Researcher: The target is 2-oxo-4-hydroxy-4-carboxy-5-ureidoimidazoline decarboxylase from Rhodococcus.

Target sequence: MDLDAGLQRFNEASQSEATELARICLDIPRWADELVSARPYTDRASLLTAARTGAGPLSADEIEQALARHPRIGEPPGGDDAEAHLARSEQSNVDSSDSAAQKRLTDGNRAYEDKFGRVFLVRAAGRSTSDILTALDRRLLNDEASELAVVAEELRDIAARRLAGMLDA

Starting minibinder sequence: QSRASELQELFAELFELEFDYAFLMSYLEERRAADRENAGRGNSSSSASSSRVMRLLEAMLESYRKRIDELRAELEELEASQ

Here is the predicted structure of the unmutated complex.
Amino acid sequence: MDLDAGLQRFNEASQSEATELARICLDIPRWADELVSARPYTDRASLLTAARTGAGPLSADEIEQALARHPRIGEPPGGDDAEAHLARSEQSNVDSSDSAAQKRLTDGNRAYEDKFGRVFLVRAAGRSTSDILTALDRRLLNDEASELAVVAEELRDIAARRLAGMLDA
Amino acid sequence: QSRASELQELFAELFELEFDYAFLMSYLEERRAADRENAGRGNSSSSASSSRVMRLLEAMLESYRKRIDELRAELEELEASQ
Repeated sequence: MDLDAGLQRFNEASQSEATELARICLDIPRWADELVSARPYTDRASLLTAARTGAGPLSADEIEQALARHPRIGEPPGGDDAEAHLARSEQSNVDSSDSAAQKRLTDGNRAYEDKFGRVFLVRAAGRSTSDILTALDRRLLNDEASELAVVAEELRDIAARRLAGMLDA
Repeated sequence: QSRASELQELFAELFELEFDYAFLMSYLEERRAADRENAGRGNSSSSASSSRVMRLLEAMLESYRKRIDELRAELEELEASQ
């Protein structure tokens, strides 16, 4: 029976190997240690659920550590590419009258980075451009503590996606 | 499922794959740089566990590249059919 070779590989990896794999997905030691210590997982869904809910509230220092590999020294091309990509998606679905949505997205991302000192992170899956713009507007109104809680949720969702990709490799 | 919804799903998947690809490349480059620095200091420790992790990352990157190329081709085909 070999239902999930990637899951088996993760469950059977040494503690040091599994911890490194986990920290690649989310570089927060407390989260990674909790995930690894709960092995073996019976199925992929159990592992990914643990990834999405692990460690409970994350501290500001933990979030900063997770984001350190995504450097602020020159914004990553993915950040600029993400804005261009979202704008292109908007253009491919609508005529030039949607240039206001492009401007809102660009301006909102810049305002977010100015206010919080970090790039705007959001899971794109299941969200329209309108959903993303609404989320951006709403999150710009958050105080720091509220926004860190949202960032923590987004980081754990991203970690689960990375972990799933790792299991599929 | 509408054409707009289908395009939105493809763009969302492409966005997340490209974001993760860039992140994993950055991690790999940092690890390679660290390995070079350690070798330069005469530190010869490179564990079999560390090598397996690096090979897994390389496999992930190759898999992501293939999927990104597929999605880009699919998006071009759908957009051309406009």

Modeller: All the structures and changes in binding here are computed predictions, not measurements.

Researcher: Could A4→T + A12→V cost the binder some of its grip on the target?

Modeller: Yes, the predicted grip loosens, so the starting design remains the parent. Both sit on the binder's first helix. Position 4 loses a glancing contact with target N93, while V12 keeps alanine's contact with target A124 and adds A125. A branched side chain may fit poorly against that loop, but the contacts don't explain the decline.

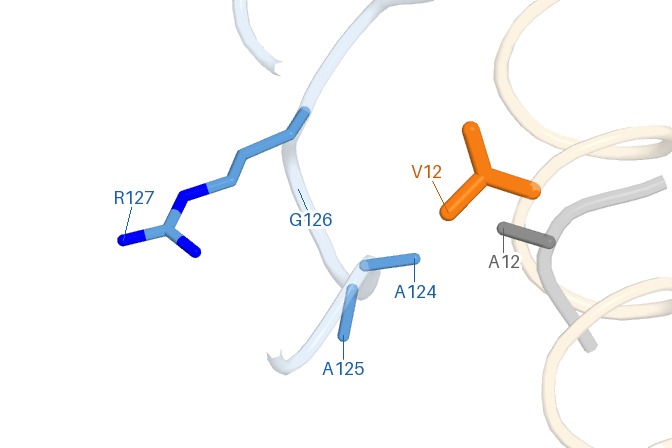
A12→V beside target A124, A125, G126 and R127, with the old side chain gray, the new one orange and target residues blue. Each close-up shows one of several predicted models, with close polar atoms joined by dashes; some don't hold up in repeat predictions, and the text doesn't count them.

Researcher: Before I put F11→L + Y27→L on the order sheet, does it hurt binding?

Modeller: No, it's predicted to be essentially neutral, and the parent stays. The binder's F11 rests against target H85 and S89, whereas leucine only brushes N93. Further along the first helix, L27 still lies against target I24 but gives up tyrosine's hydrogen bond to E20 and its contact with R69. Neither aromatic ring seems essential.

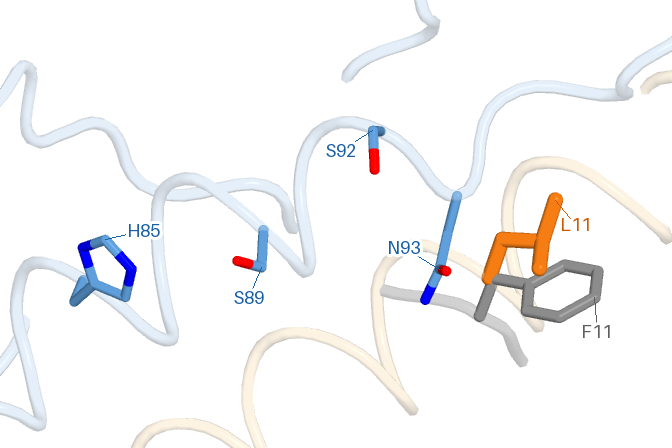
F11→L with target H85, S89, S92 and N93.

Researcher: What's the binding verdict on F11→M + R31→Y?

Modeller: Unfavorable: weaker predicted binding, so we keep the parent. M11 only grazes target N93. The binder's R31 forms a salt bridge with target E20; tyrosine instead hydrogen-bonds to it and leans on I24, while binder Y27 switches its hydrogen bond from target E20 to R69. Since leucine at 11 is tolerated, I suspect the lost charge pair, though it isn't isolated.

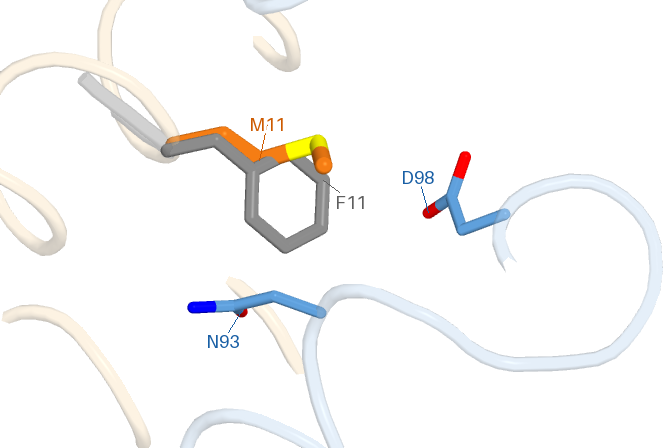
F11→M near target N93 and D98, with the old binder laid onto the new pose.

Researcher: Is the S49→H + L56→I variant a weaker or stronger partner?

Modeller: Apparently neither, in the prediction, and it isn't carried forward. On the binder's second helix, H49 keeps serine's contact with target E17, adds S16 and hydrogen-bonds to E20. I56 retains target L21 but trades M166 and A169 for R9. The binder shifts, and the gains and losses may cancel.

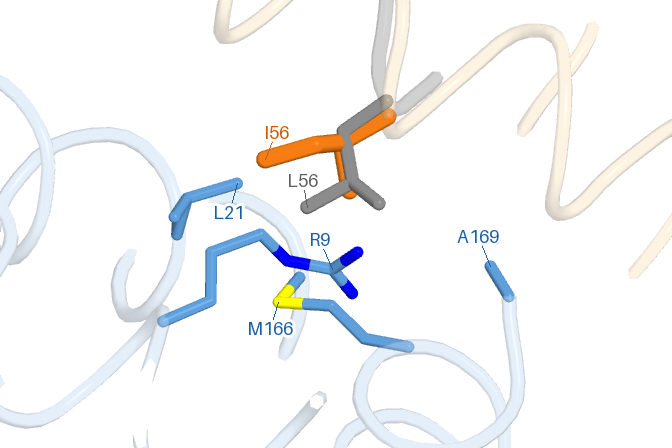
L56→I among target R9, L21, M166 and A169.

Researcher: Does L7→R + E13→A leave the target bound more firmly than the parent does?

Modeller: No, about as firmly in the model, so the parent stands. The binder's L7 only skims target S92 and N93, while arginine reaches D98 for a salt bridge as the pose shifts. Position 13 has no consistent contact either way. An exposed charge pair may earn little because water already solvates both partners well.

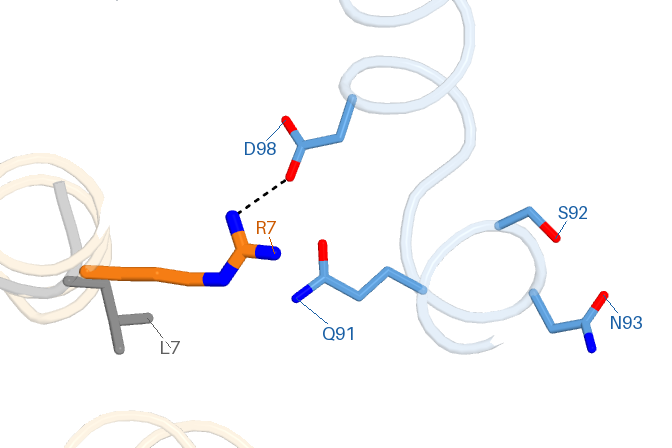
L7→R near target Q91, S92, N93 and D98.

Researcher: Could A12→N + F23→Y loosen the binder's grip?

Modeller: No, the predicted grip tightens, and this candidate becomes the parent. N12 keeps alanine's contact with target A124 and adds hydrogen bonds to the backbone of A124 and R127. Y23 preserves phenylalanine's contacts with target I24, R69 and R162, adds H70, and hydrogen-bonds to the backbone of I24. Each plausibly satisfies exposed backbone groups without sacrificing its packing, but they arrive together and the pose moves, so neither gets sole credit.

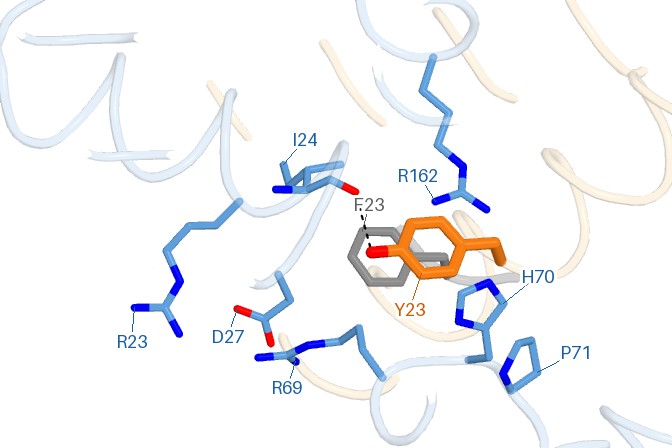
F23→Y among target I24, R69, H70, P71 and R162.

Researcher: Before I order F15→Q + S49→Y, does it hurt binding?

Modeller: Yes, predicted binding suffers, and we drop it. In this parent, the first helix's F15 nestles against target S89, N93 and A124. Glutamine makes no lasting contact, the binder moves, and its N12 loses the bond to target A124's backbone. Y49 presses on target S16 and E17, which serine only brushes, but that apparently can't replace the ring at 15.

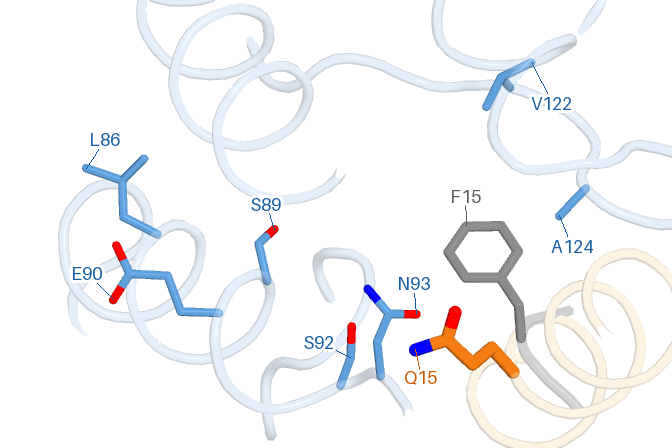
F15→Q with target S89, N93, V122 and A124.

Researcher: What's the verdict on E18→D + Y23→A?

Modeller: Indifferent: no real predicted change, so the parent stays. The binder's E18 only grazes target H85 and S89, and the shorter aspartate loses touch. A23 gives up tyrosine's hydrogen bond and nearly all its packing, while the binder shifts and its L57 regains target I24. The contacts don't explain such tolerance, but it suggests the earlier gain may owe more to N12.

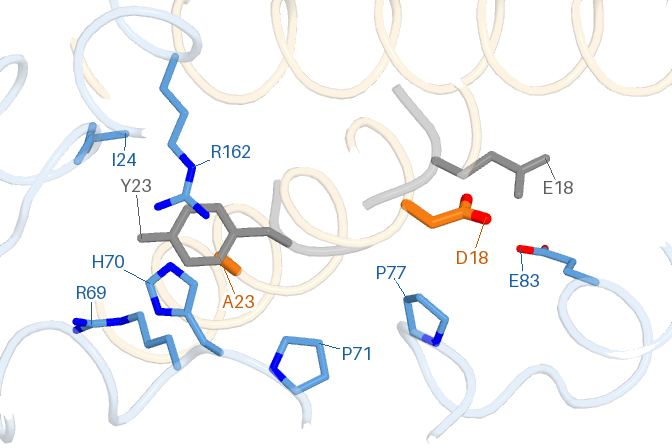
Y23→A and E18→D with target I24, R69, H70, P71, E83 and R162.

Researcher: Is N12→K + F15→Y a weaker or stronger partner?

Modeller: Weaker, the prediction suggests, so it isn't kept. K12 lies along target A125 and G126 without asparagine's backbone hydrogen bonds. Y15 holds on to target A124 but loses S89 and N93. A short amide may suit that loop better than a long cation, and the added hydroxyl may misplace the ring; either could be responsible.

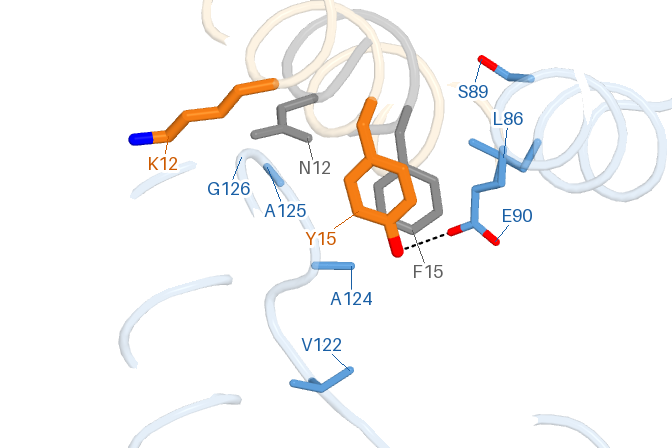
F15→Y and N12→K beside target S89, A124, A125 and G126.

Researcher: Does R52→D + L56→I hold the target more firmly than the parent?

Modeller: No, just as firmly by prediction, and the parent is unchanged. On the second helix, D52 replaces a salt bridge to target E17 with a nearby like charge, and I56 keeps target L21 while exchanging M166 for R9. Tolerating a charge reversal suggests that the pairing with E17 contributes little.

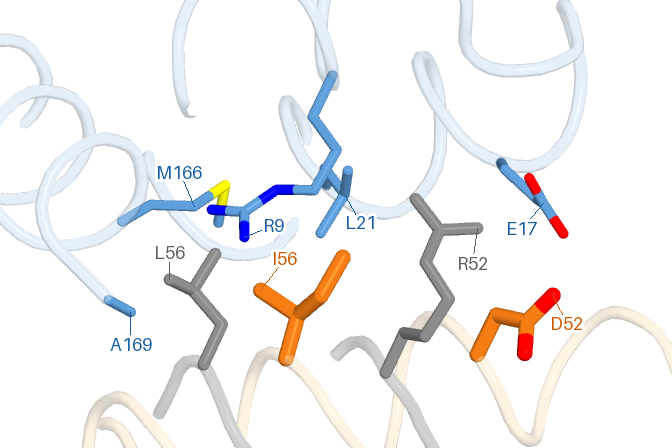
L56→I and R52→D with target R9, E17, L21, M166 and A169.

Researcher: Could F15→V + Y64→F cost the binder some grip?

Modeller: Yes, the modelled grip loosens, so we stay with the parent. V15 scarcely reaches target S89 and A124, and loses N93. On the second helix, F64 gives up tyrosine's faint contacts with target R161, R162 and G165. Valine is probably too small to fill the space phenylalanine occupies, which looks like the greater loss.

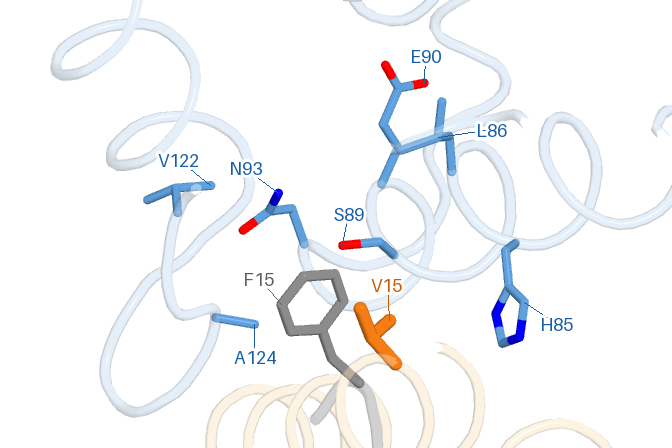
F15→V with target S89, N93, V122 and A124.

Researcher: Before V53→W + E79→Y goes on the order sheet, does it hurt binding?

Modeller: Yes, predicted binding suffers badly, and it's discarded. The second helix's V53 fits against target E17, E20 and L21; tryptophan loses E20. Near the binder's end, position 79 goes from no regular contact to lying on target R88, S89 and S92. The pose shifts, and binder Y27 loses its hydrogen bond to target E20. Either bulky ring could be pushing the helices out of place.

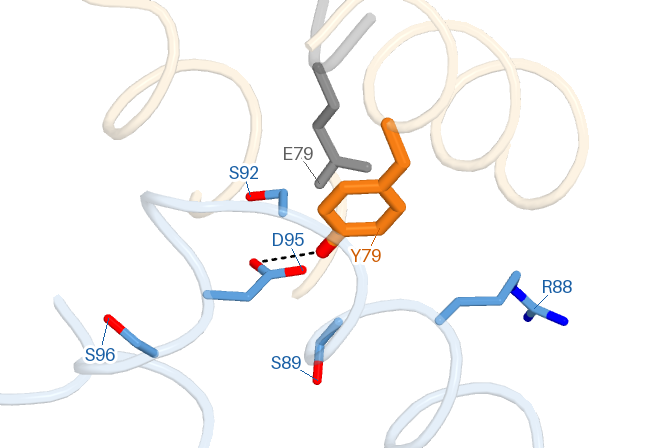
E79→Y beside target R88, S89 and S92.

Researcher: What's the binding verdict on E16→Q + L56→M?

Modeller: Very unfavorable: much weaker predicted binding, so the parent stays. The first helix's E16 forms salt bridges with target R123 and R161 and hydrogen-bonds to the backbone of A124 and A125. Glutamine keeps the A124 bond but loses the A125 bond and the salt bridges, and the binder shifts. M56 touches target L21 and M166 just as leucine does, so the missing negative charge is the likelier cause.

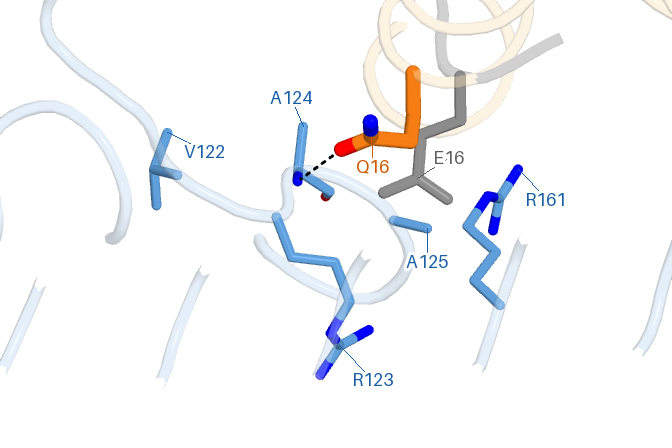
E16→Q with target R123, A124, A125 and R161.

Researcher: Is S26→H + L56→E a weaker or stronger partner?

Modeller: Neither, it appears from the model, and it isn't adopted. On the first helix, H26 leans on target R69, which serine just skims. E56 keeps target L21, loses M166 and forms a salt bridge with R9. Position 56 seems to lie at an edge where either a nonpolar or an acidic side chain can find partners.

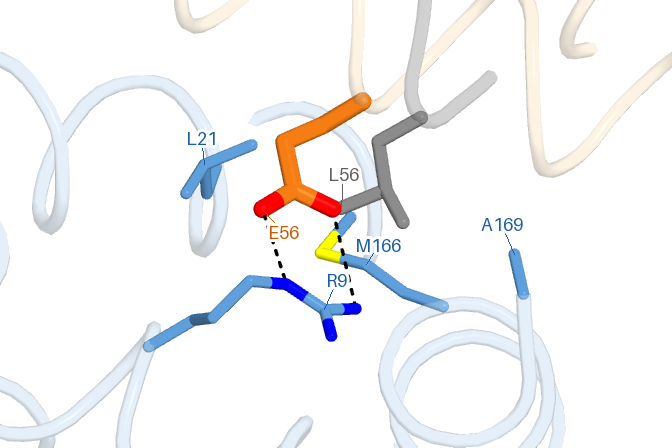
L56→E among target R9, L21, M166 and A169.

Researcher: Does E16→Y + E79→D leave the target bound more firmly than the parent does?

Modeller: No, far less firmly in the prediction, so it's set aside. Y16 merely brushes target A124, losing glutamate's salt bridges and backbone hydrogen bonds, and binder N12 also lets go of A124. D79 gains a contact with target S89. Position 79 may contribute, but this again suggests that the target's R123 and R161 need a carboxylate.

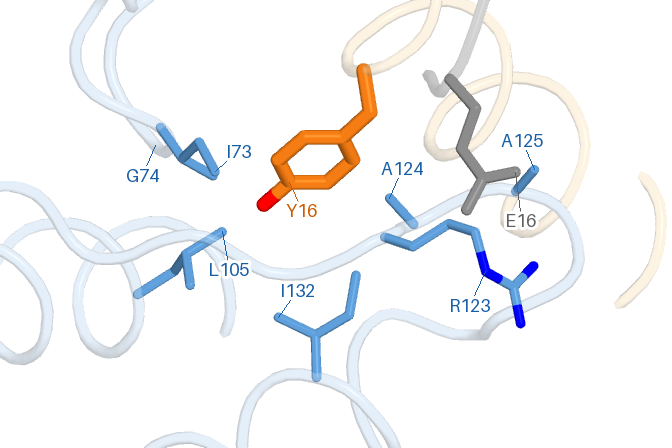
E16→Y with target R123, A124 and A125.

Researcher: Could F11→R + Y27→R cost the binder some of its grip?

Modeller: No, the computed grip tightens, and this becomes the parent. F11 only grazes target S92 and N93 in the outgoing parent, whereas R11 settles against N93 and D95, and binder Q8 gains a hydrogen bond to N93's backbone. R27 trades tyrosine's contacts with target E20 and I24 for a hydrogen bond to the backbone of target R23, staying against R69 despite their like charges. Long polar side chains may suit these polar patches, though the two substitutions can't be separated.

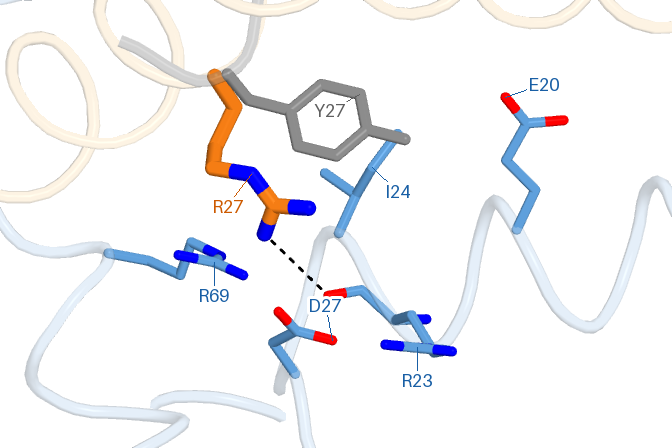
Y27→R among target E20, R23, I24, D27 and R69.

Researcher: Before I order E18→Q + S49→V, does it hurt binding?

Modeller: No, it's essentially neutral in the model, so the parent stays. The binder's E18 now hydrogen-bonds to target H85 and forms a salt bridge with R88. Glutamine loses the charge but still touches R88 and hydrogen-bonds to S92 and the backbone of H85, which may compensate. V49 sits more snugly against target E17 than serine does.

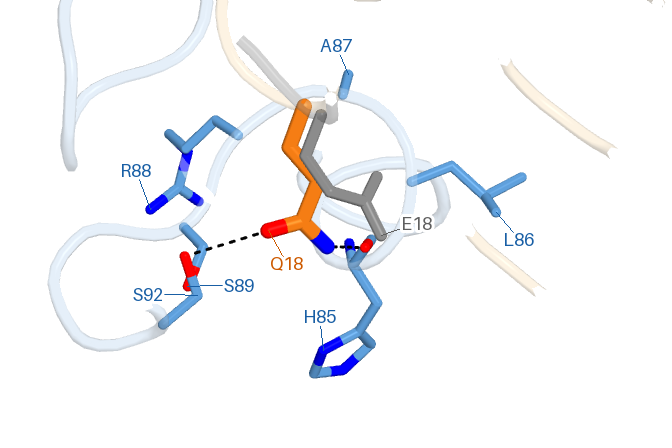
E18→Q with target H85, R88, S89 and S92.

Researcher: Which design comes out best overall?

Modeller: The one carrying A12→N + F23→Y and F11→R + Y27→R. It is predicted to bind better than the start, with a confidently modelled interface.

Its sequence is: QSRASELQELRNELFELEFDYAYLMSRLEERRAADRENAGRGNSSSSASSSRVMRLLEAMLESYRKRIDELRAELEELEASQ

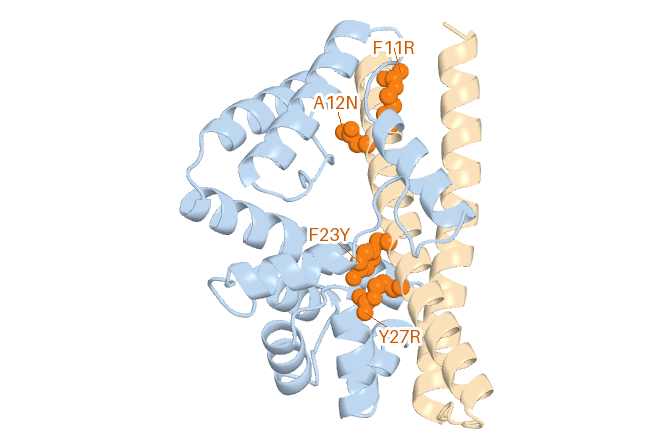
The final complex, with the target pale blue, the binder pale orange and the side chains that differ from the start as orange spheres.

Researcher: What does this target want from a binder?

Modeller: Every candidate pairs two substitutions, so this is inference, but the predictions favor a first helix anchored at the target's R123 to R127 loop. They favor glutamate at binder position 16 to meet target R123, R161 and the loop backbone, phenylalanine at 15 against S89, N93 and A124, and asparagine's short amide at 12 for backbone hydrogen bonds. Arginines at binder 11 and 27 are favored together, and R31 and a compact V53 seem worth keeping near target E20. Tyrosine at 23 is part of an improvement but appears replaceable, and positions 7, 13, 18, 26, 52 and 56 allow some latitude.

Above all, the predictions argue against removing the charge at binder 16, or combining bulky rings at 53 and 79. They also disfavor smaller or more polar side chains at 15, and valine or lysine at 12.